The surface this nanobody covers is a stretch of helices on a bAvd-like domain-containing protein from the Parcubacteria group. Aromatic and aliphatic side chains make up much of it, with acidic and basic ones alongside.

Target: MWHGYRNDFPKSSRYTLGDKIDSTFIHILECLFIASYQSKTEKLPMIRVAVRKTDVLKFFLRVAWELRALDNRKYALLSEKTDELGRMIGGWKKGLESKTPAR

Starting nanobody: QVQLVESGGGLVQPGGSLRLSCAASGFTFRDYIMSWVRQAPGEGFEWVSSIFQNGITFDGDSAKGRFTTSRDDAKNTLYLQMSNLQPEDTGVYYCATFAFDRNYEPEVSWGQGTQVTVSS

Predicted starting complex, target first:
């Protein structure tokens, strides 16, 4: 049997928080995939949802690190990738906002 | 130009196992987020799992504890090891890739899919 970890915290709290992180990330990707097929005006609401979910993901990662469910190395890697994703989504949003003139 | 070709599907009995492969070409595979997505007949798409460029995976609820996603960047291949398969896992399994283009718009490419049928 393969054991990937050991720690003193209850397993139920680790699994619950891990599930939140997994589902939040999957929902961000789902939002982005769906938004890619929407009209320009319909994209922005979906992108705003994705931005909010990225912030939620950062929060869950921070909590997992504070509870010792993520070590420093894994937290740094996940945080870096989440920040990168947030910047790409933000760039997409900014581009769409500049392409939606008042005319 | 992007090509994603899934294989390894088939008919299996409940409790069985399958290993799906997705051969990728036409892009720099190691630079992309890869996903497994499935669709049961008459249903919408369900995200099964995603794997980042650094190998970190995120699993959907249906995959937890039963499916393992991996990638081989040297072979440009994405894998899904499925175990303890049940009839509700029946469907077409697609690999998909996701990237942002130079305008910060996501680009999505899908394969043709491979059929997985779980029945006695």
């Amino acid at each position: 049997m393969w054991h990937g970890y050991r720690n003193d915290f209850p397993k139920s709290s680790r699994y619950t928080l891990g599930d939140k992180i997994d589902s939040t990330f999957i929902h961000i990707l789902e939002c982005l995939f769906i938004a890619s097929y929407q009209s320009k005006t319909e994209k922005l609401p979906m992108i705003r949802v994705a931005v909010r979910k990225t912030d939620v993901l950062k929060f869950f990662l921070r909590v997992a690190w504070e509870l010792r469910a993520l070590d420093n190395r894994k937290y740094a890697l996940l945080s870096e990738k989440t920040d990168e994703l947030g910047r790409m989504i933000g760039g997409w949003k900014k581009g769409l906002e500049s392409k939606t003139p008042a005319r | 130009q992007v090509q994603l070709v899934e294989s390894g599907g088939g008919l299996v009995q409940p409790g069985g196992s399958l290993r799906l492969s997705c051969a990728a070409s036409g892009f720099t595979f190691r630079d992309y987020i890869m996903s497994w997505v499935r669709q049961a007949p008459g249903e919408g798409f369900e995200w099964v799992s995603s794997i980042f460029q650094n190998g970190i995976t995120f699993d959907g609820d249906s995959a937890k504890g039963r499916f393992t996603t991996s990638r081989d960047d040297a072979k440009n291949t994405l894998y899904l090891q499925m175990s303890n398969l049940q009839p509700e896992d029946t469907g077409v399994y697609y690999c998909a890739t996701f990237a942002f283009d130079r305008n910060y718009e996501p680009e999505v490419s899908w394969g043709q899919g491979t059929q997985v049928t779980v029945s006695s």

Numbering is sequential along each chain and follows no antibody scheme. Every structure and outcome here is a prediction; nothing about binding has been measured. Each substitution is made in the current lead, initially the starting nanobody.

## Arginine at 97

Problem: The binder's Thr97, in CDR3, only grazes target Phe33. What does arginine in place of Thr97 do?

Solution: It is predicted to be tolerated, without gain, and is not kept. Arginine finds no steady partner, and contacts gained and lost elsewhere may cancel out.

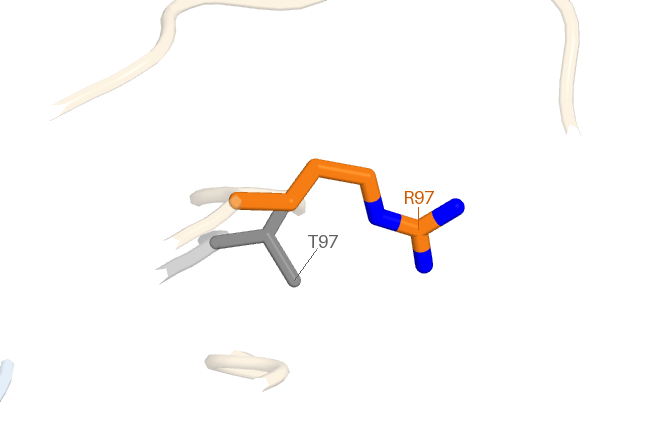
Arginine (orange) in place of binder Thr97 (gray), with no target residue (blue in these close-ups) near enough to draw. Throughout, dashed lines are the polar contacts of just the one model drawn; the text counts only contacts that most of the models share.

## Leucine at 98

Problem: CDR3's Phe98 rests against target Leu32 and Phe33. How does leucine in place of Phe98 fare?

Solution: The substitution is computed to be neutral, so phenylalanine stays. Leucine holds target Leu32 but loses Phe33, apparently supplying enough nonpolar surface nonetheless.

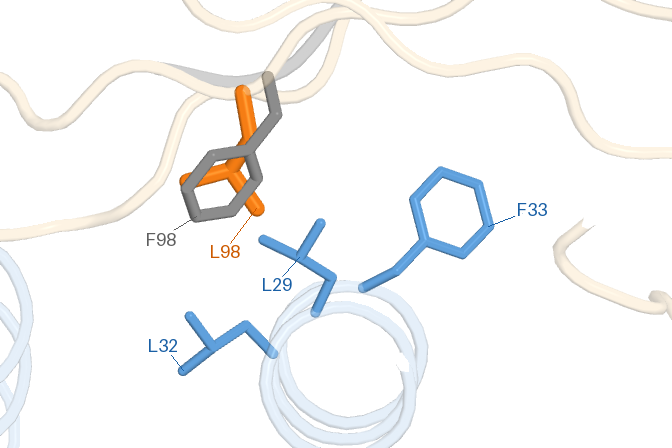
Leucine in place of binder Phe98, beside target Leu29, Leu32 and Phe33.

## Phenylalanine at 106

Problem: Pro106 of CDR3 lies against target Trp92. What follows from phenylalanine in place of Pro106?

Solution: This is predicted to be advantageous, and the mutant becomes the current lead. The ring keeps target Trp92 and adds Leu32, Phe33 and Ser36. It probably helps by spanning a largely hydrophobic patch that proline only partly covers.

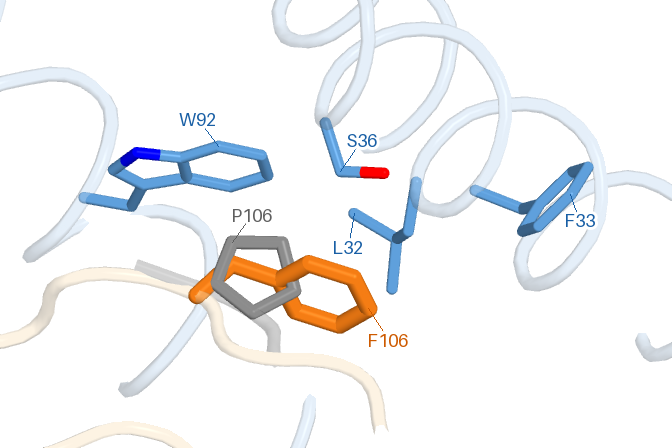
Phenylalanine in place of binder Pro106, with target Leu32, Phe33, Ser36 and Trp92.

## Lysine at 106

Problem: Binder Phe106 now meets target Leu32, Phe33, Ser36 and Trp92. What about lysine in place of Phe106?

Solution: Lysine is computed to be strongly unfavorable, and no reliable binding geometry emerges. Burying a charge among mostly nonpolar neighbors is the likely cost.

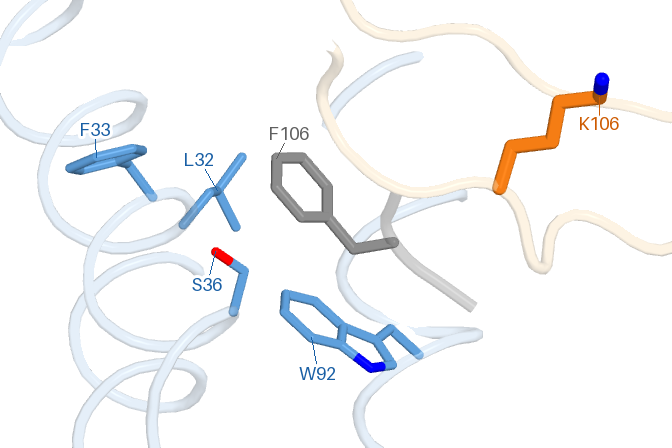
Lysine in place of binder Phe106, overlaid on the earlier pose with target Leu32, Phe33, Ser36 and Trp92.

## Threonine at 35

Problem: In CDR1, Ser35 brushes target Leu29. Does threonine in place of Ser35 matter?

Solution: It is predicted to be severely damaging. Threonine touches target Leu29 just as lightly, so the contacts do not explain the result.

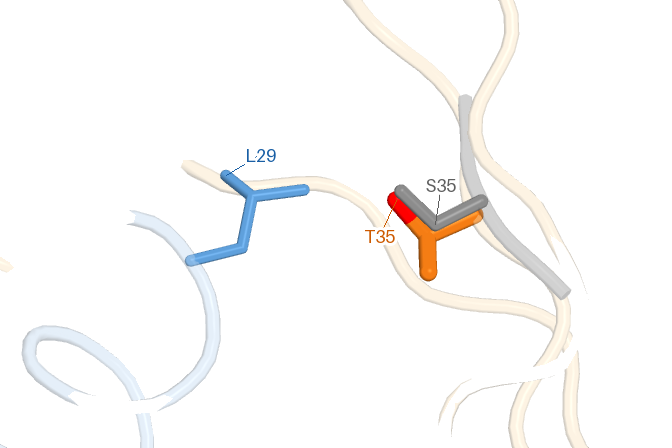
Threonine in place of binder Ser35, near target Leu29.

## Tyrosine at 100

Problem: CDR3's Phe100 nestles among target Met88, Ile89 and Trp92. What happens with tyrosine in place of Phe100?

Solution: The change is computed to be highly unfavorable, leaving the binder's placement uncertain. The added hydroxyl may have to shed water without finding a hydrogen bond in return.

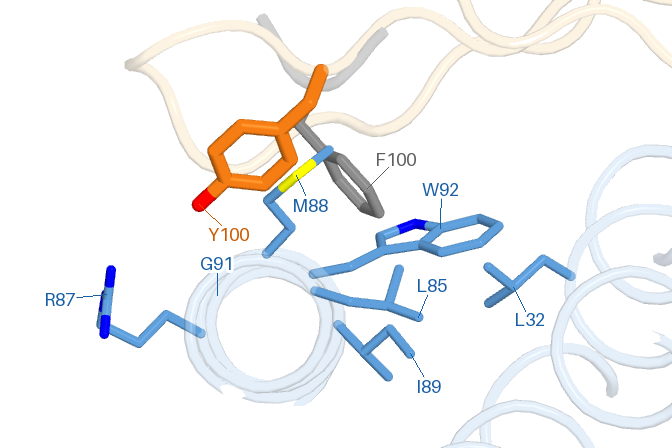
Tyrosine in place of binder Phe100, amid target residues including Met88, Ile89 and Trp92.

## Phenylalanine at 50

Problem: Ser50 in CDR2 sits against target Phe25. How does phenylalanine in place of Ser50 compare?

Solution: It is predicted to be very damaging. The ring reaches target Phe25, Ile26, Leu29 and Phe33, but the binder's framework Trp47 loses its hold on target Ile26 and Leu29. The newcomer seems to crowd out a well-placed neighbor.

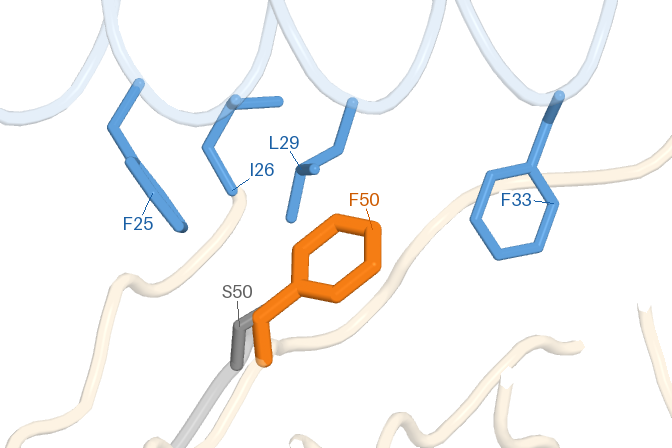
Phenylalanine in place of binder Ser50, facing target Phe25, Ile26, Leu29 and Phe33.

## Isoleucine at 106

Problem: Binder Phe106 links target Trp92 with Leu32, Phe33 and Ser36. What does isoleucine in place of Phe106 bring?

Solution: Although hydrophobic, isoleucine is computed to be strongly unfavorable, and the complex cannot be modelled with confidence. Branching next to the backbone may suit neither the loop nor the patch.

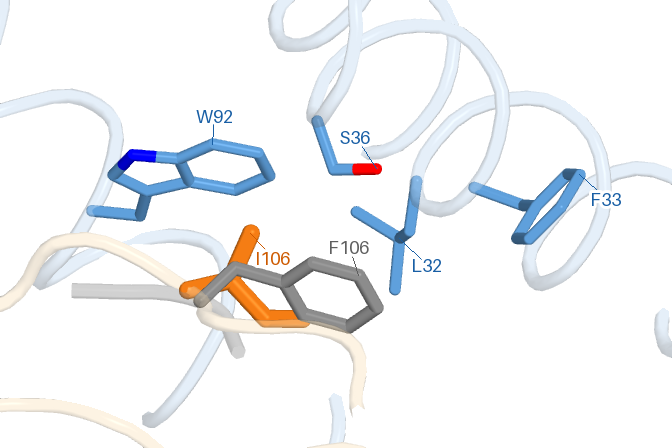
Isoleucine in place of binder Phe106, with target Leu32, Phe33, Ser36 and Trp92.

## Isoleucine at 98

Problem: In the current lead, Phe98 leans on target Leu29. What should we expect of isoleucine in place of Phe98?

Solution: This substitution is predicted to be severely damaging, with no dependable docking. Since its isomer leucine is tolerated in the starting design, shape is a likelier cause than loss of the ring, although the backgrounds differ.

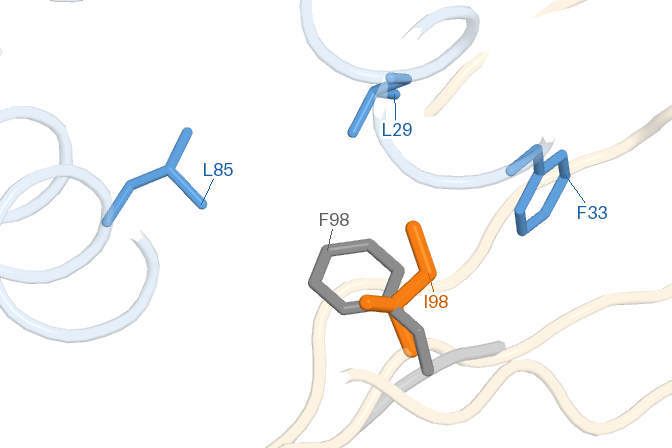
Isoleucine in place of binder Phe98, beside target Leu29, Phe33 and Leu85.

## Threonine at 104

Problem: CDR3's Tyr104 covers target Met88 and Gly91. What is the effect of threonine in place of Tyr104?

Solution: The effect is computed to be highly unfavorable, and the binding mode becomes unclear. Glycine leaves room for a flat ring to lie close against a helix, and threonine is probably too short to cover that area.

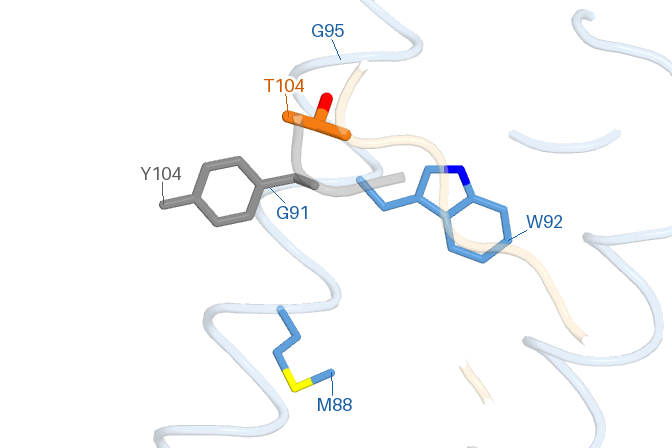
Threonine in place of binder Tyr104, near target Met88, Gly91, Trp92 and Gly95.

## Methionine at 106

Problem: Binder Phe106 still contacts target Leu32, Phe33, Ser36 and Trp92. How does methionine in place of Phe106 perform?

Solution: Methionine is predicted to be damaging, though less so than lysine or isoleucine. Of those target partners it loses only Ser36. A flexible, unbranched, nonpolar chain seems to imitate the ring in part.

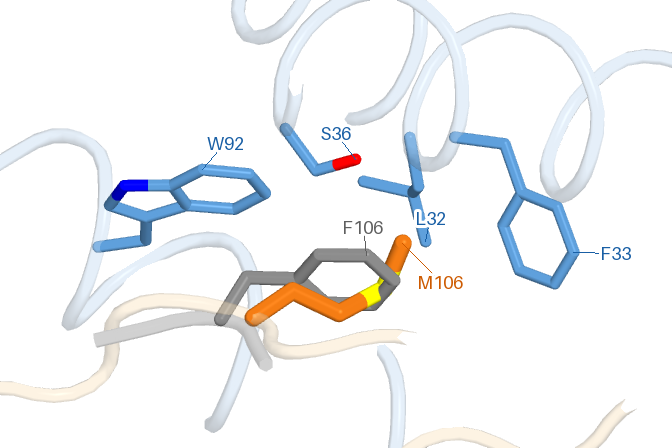
Methionine in place of binder Phe106, with target Leu32, Phe33, Ser36 and Trp92.

## Leucine at 105

Problem: Glu105 of CDR3 forms a salt bridge with target Lys99. What comes of leucine in place of Glu105?

Solution: It is computed to be strongly unfavorable, yielding no trustworthy arrangement of the two proteins. Leucine cannot pair with the lysine's charge, which suggests that the bridge helps position the loop.

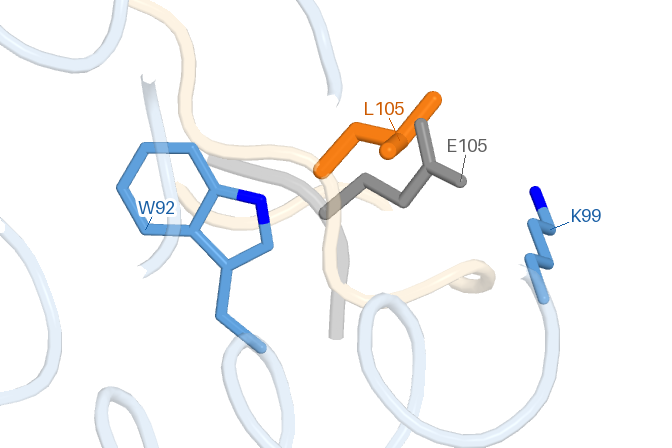
Leucine in place of binder Glu105, near target Trp92 and Lys99.

## Leucine at 52

Problem: CDR2's Phe52 presses against target Phe25 and Lys81. What does leucine in place of Phe52 do?

Solution: Leucine is computed to be favorable and joins Phe106 in the current lead. It retains target Phe25 but not Lys81. Meanwhile binder Phe58 trades target Leu78 for Ile26, and binder Phe98 picks up target Leu85. The smaller side chain may let its neighbors settle more comfortably.

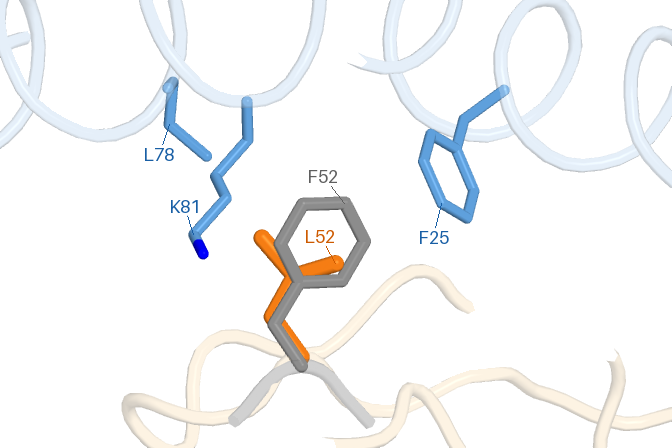
Leucine in place of binder Phe52, beside target Phe25, Leu78 and Lys81.

## Tryptophan at 50

Problem: Binder Ser50 still touches target Phe25. With Leu52 nearby in CDR2, how does tryptophan in place of Ser50 fare?

Solution: Tryptophan is predicted to be very damaging, and the binder cannot be placed reliably. Together with phenylalanine here, this points to a space too tight for a ring.

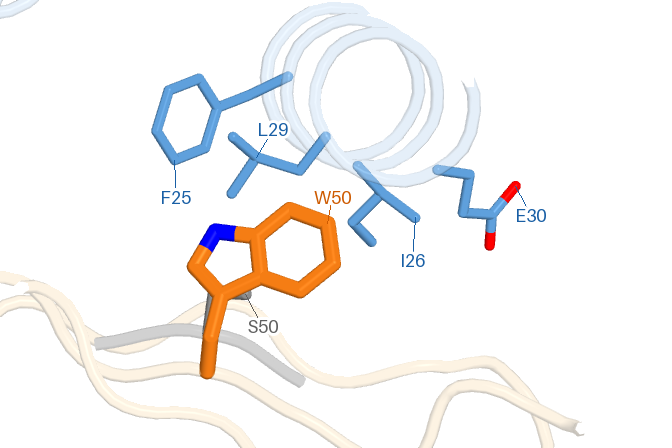
Tryptophan in place of binder Ser50, facing target Phe25, Ile26, Leu29 and Glu30.

## Tyrosine at 59

Problem: Asp59 in CDR2 makes faint contact with target Asp22. Does tyrosine in place of Asp59 change anything?

Solution: It is predicted to be tolerated but brings no advantage, so aspartate stays. Tyrosine only skims target Asp22 and Ile26, while binder Lys64 gains packing against that aspartate. The position is probably too peripheral to matter much.

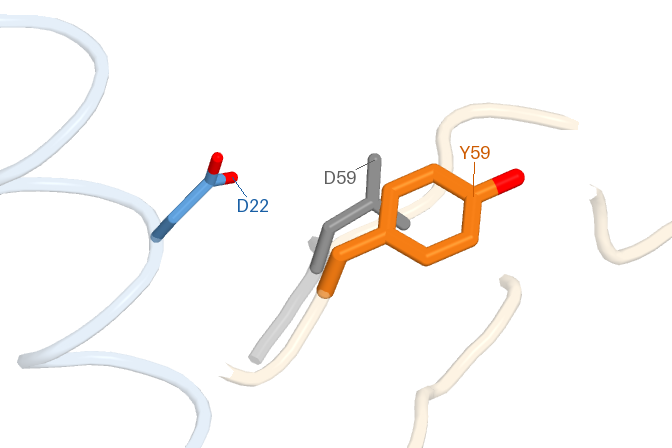
Tyrosine in place of binder Asp59, near target Asp22.

## Isoleucine at 98, with Leu52

Problem: Binder Phe98 now contacts target Leu29, Phe33 and Leu85. What does isoleucine in place of Phe98 do in this setting?

Solution: Again it is computed to be strongly unfavorable, with the docking unresolved. The repeat suggests that the mismatch in shape is local.

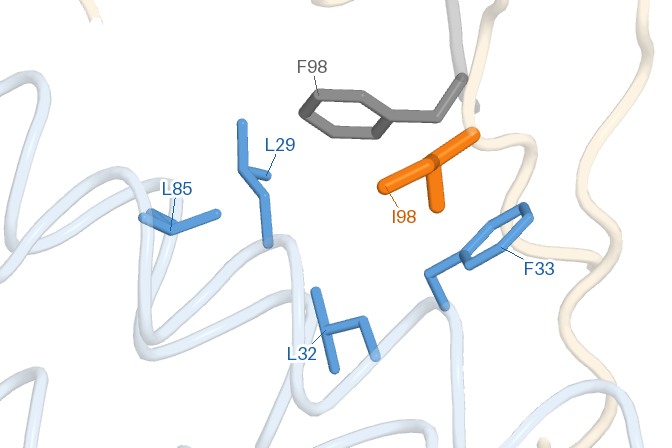
Isoleucine in place of binder Phe98, with target Leu29, Leu32, Phe33 and Leu85.

## Tyrosine at 100, with Leu52

Problem: Binder Phe100 remains against target Met88, Ile89 and Trp92. How does the current lead respond to tyrosine in place of Phe100?

Solution: As before, tyrosine is predicted to be severely damaging, and no convincing complex forms. This nonpolar site appears to lack either room or a partner for the hydroxyl.

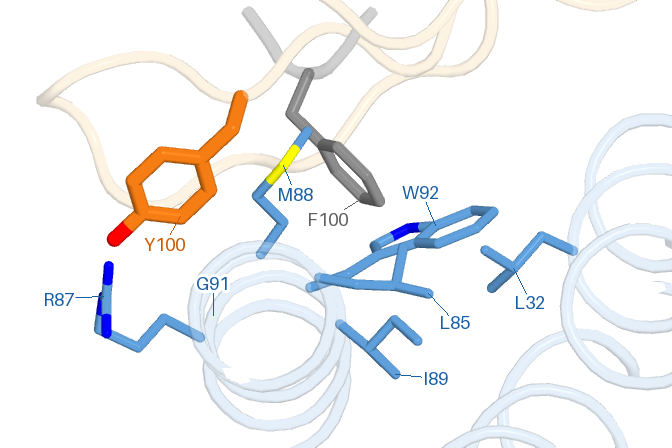
Tyrosine in place of binder Phe100, amid target residues including Leu85, Met88, Ile89 and Trp92.

## Glutamate at 53

Problem: CDR2's Gln53 just reaches target Lys81. What follows from glutamate in place of Gln53?

Solution: The substitution is predicted to be advantageous and is kept. Glutamate forms a salt bridge with target Lys81. Because the side chain hardly changes size, the complementary charge is the likely cause.

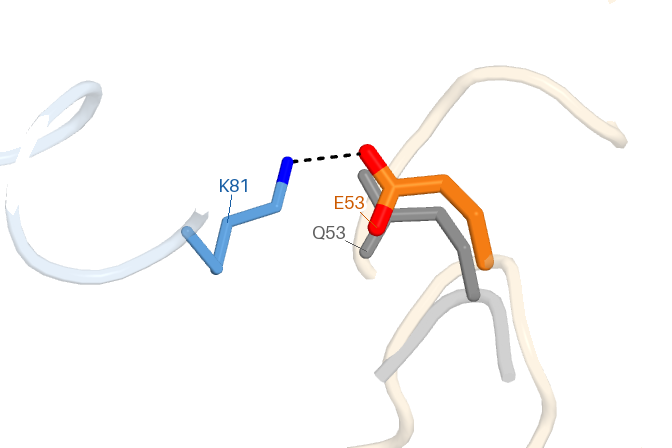
Glutamate in place of binder Gln53, beside target Lys81.

## What this surface favors

The best design carries leucine in place of Phe52, glutamate in place of Gln53 and phenylalanine in place of Pro106. Relative to the start, the combination is computed to be strongly favorable, and its interface is predicted with confidence.

Final nanobody: QVQLVESGGGLVQPGGSLRLSCAASGFTFRDYIMSWVRQAPGEGFEWVSSILENGITFDGDSAKGRFTTSRDDAKNTLYLQMSNLQPEDTGVYYCATFAFDRNYEFEVSWGQGTQVTVSS

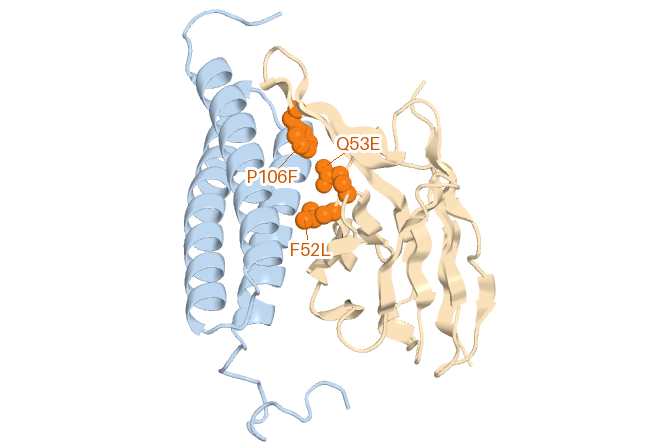
The final complex, with the target pale blue, the binder pale orange and its Leu52, Glu53 and Phe106 side chains as orange spheres.

The predictions favor a broad hydrophobic face rich in aromatic rings. In CDR3, Phe106 spans target Phe33 and Trp92, Phe100 meets target Met88, Ile89 and Trp92, and Tyr104 covers target Met88 and Gly91. Binder Phe98 lies against target Leu29, Phe33 and Leu85, though leucine may serve there. In CDR2, a small residue at 50 and leucine at 52 suit target Phe25. Binder Trp47, Ile56, Phe58, Ala96, Val108 and Trp110 extend the modelled packing, with Trp110 also hydrogen bonding to target Tyr37, but no mutant tests them.

Around this face, the predictions favor complementary charges. Binder Glu53 pairs with target Lys81, and the binder's untested Lys64 with target Asp19 and Asp22. Binder Glu105 also seems worth keeping, although its bridge to target Lys99 is not among the final model's main contacts.

They disfavor bulky rings at binder position 50, branching near the backbone at 35, 98 or 106, a hydroxyl on the ring at 100, a short side chain at 104 and a positive charge at 106.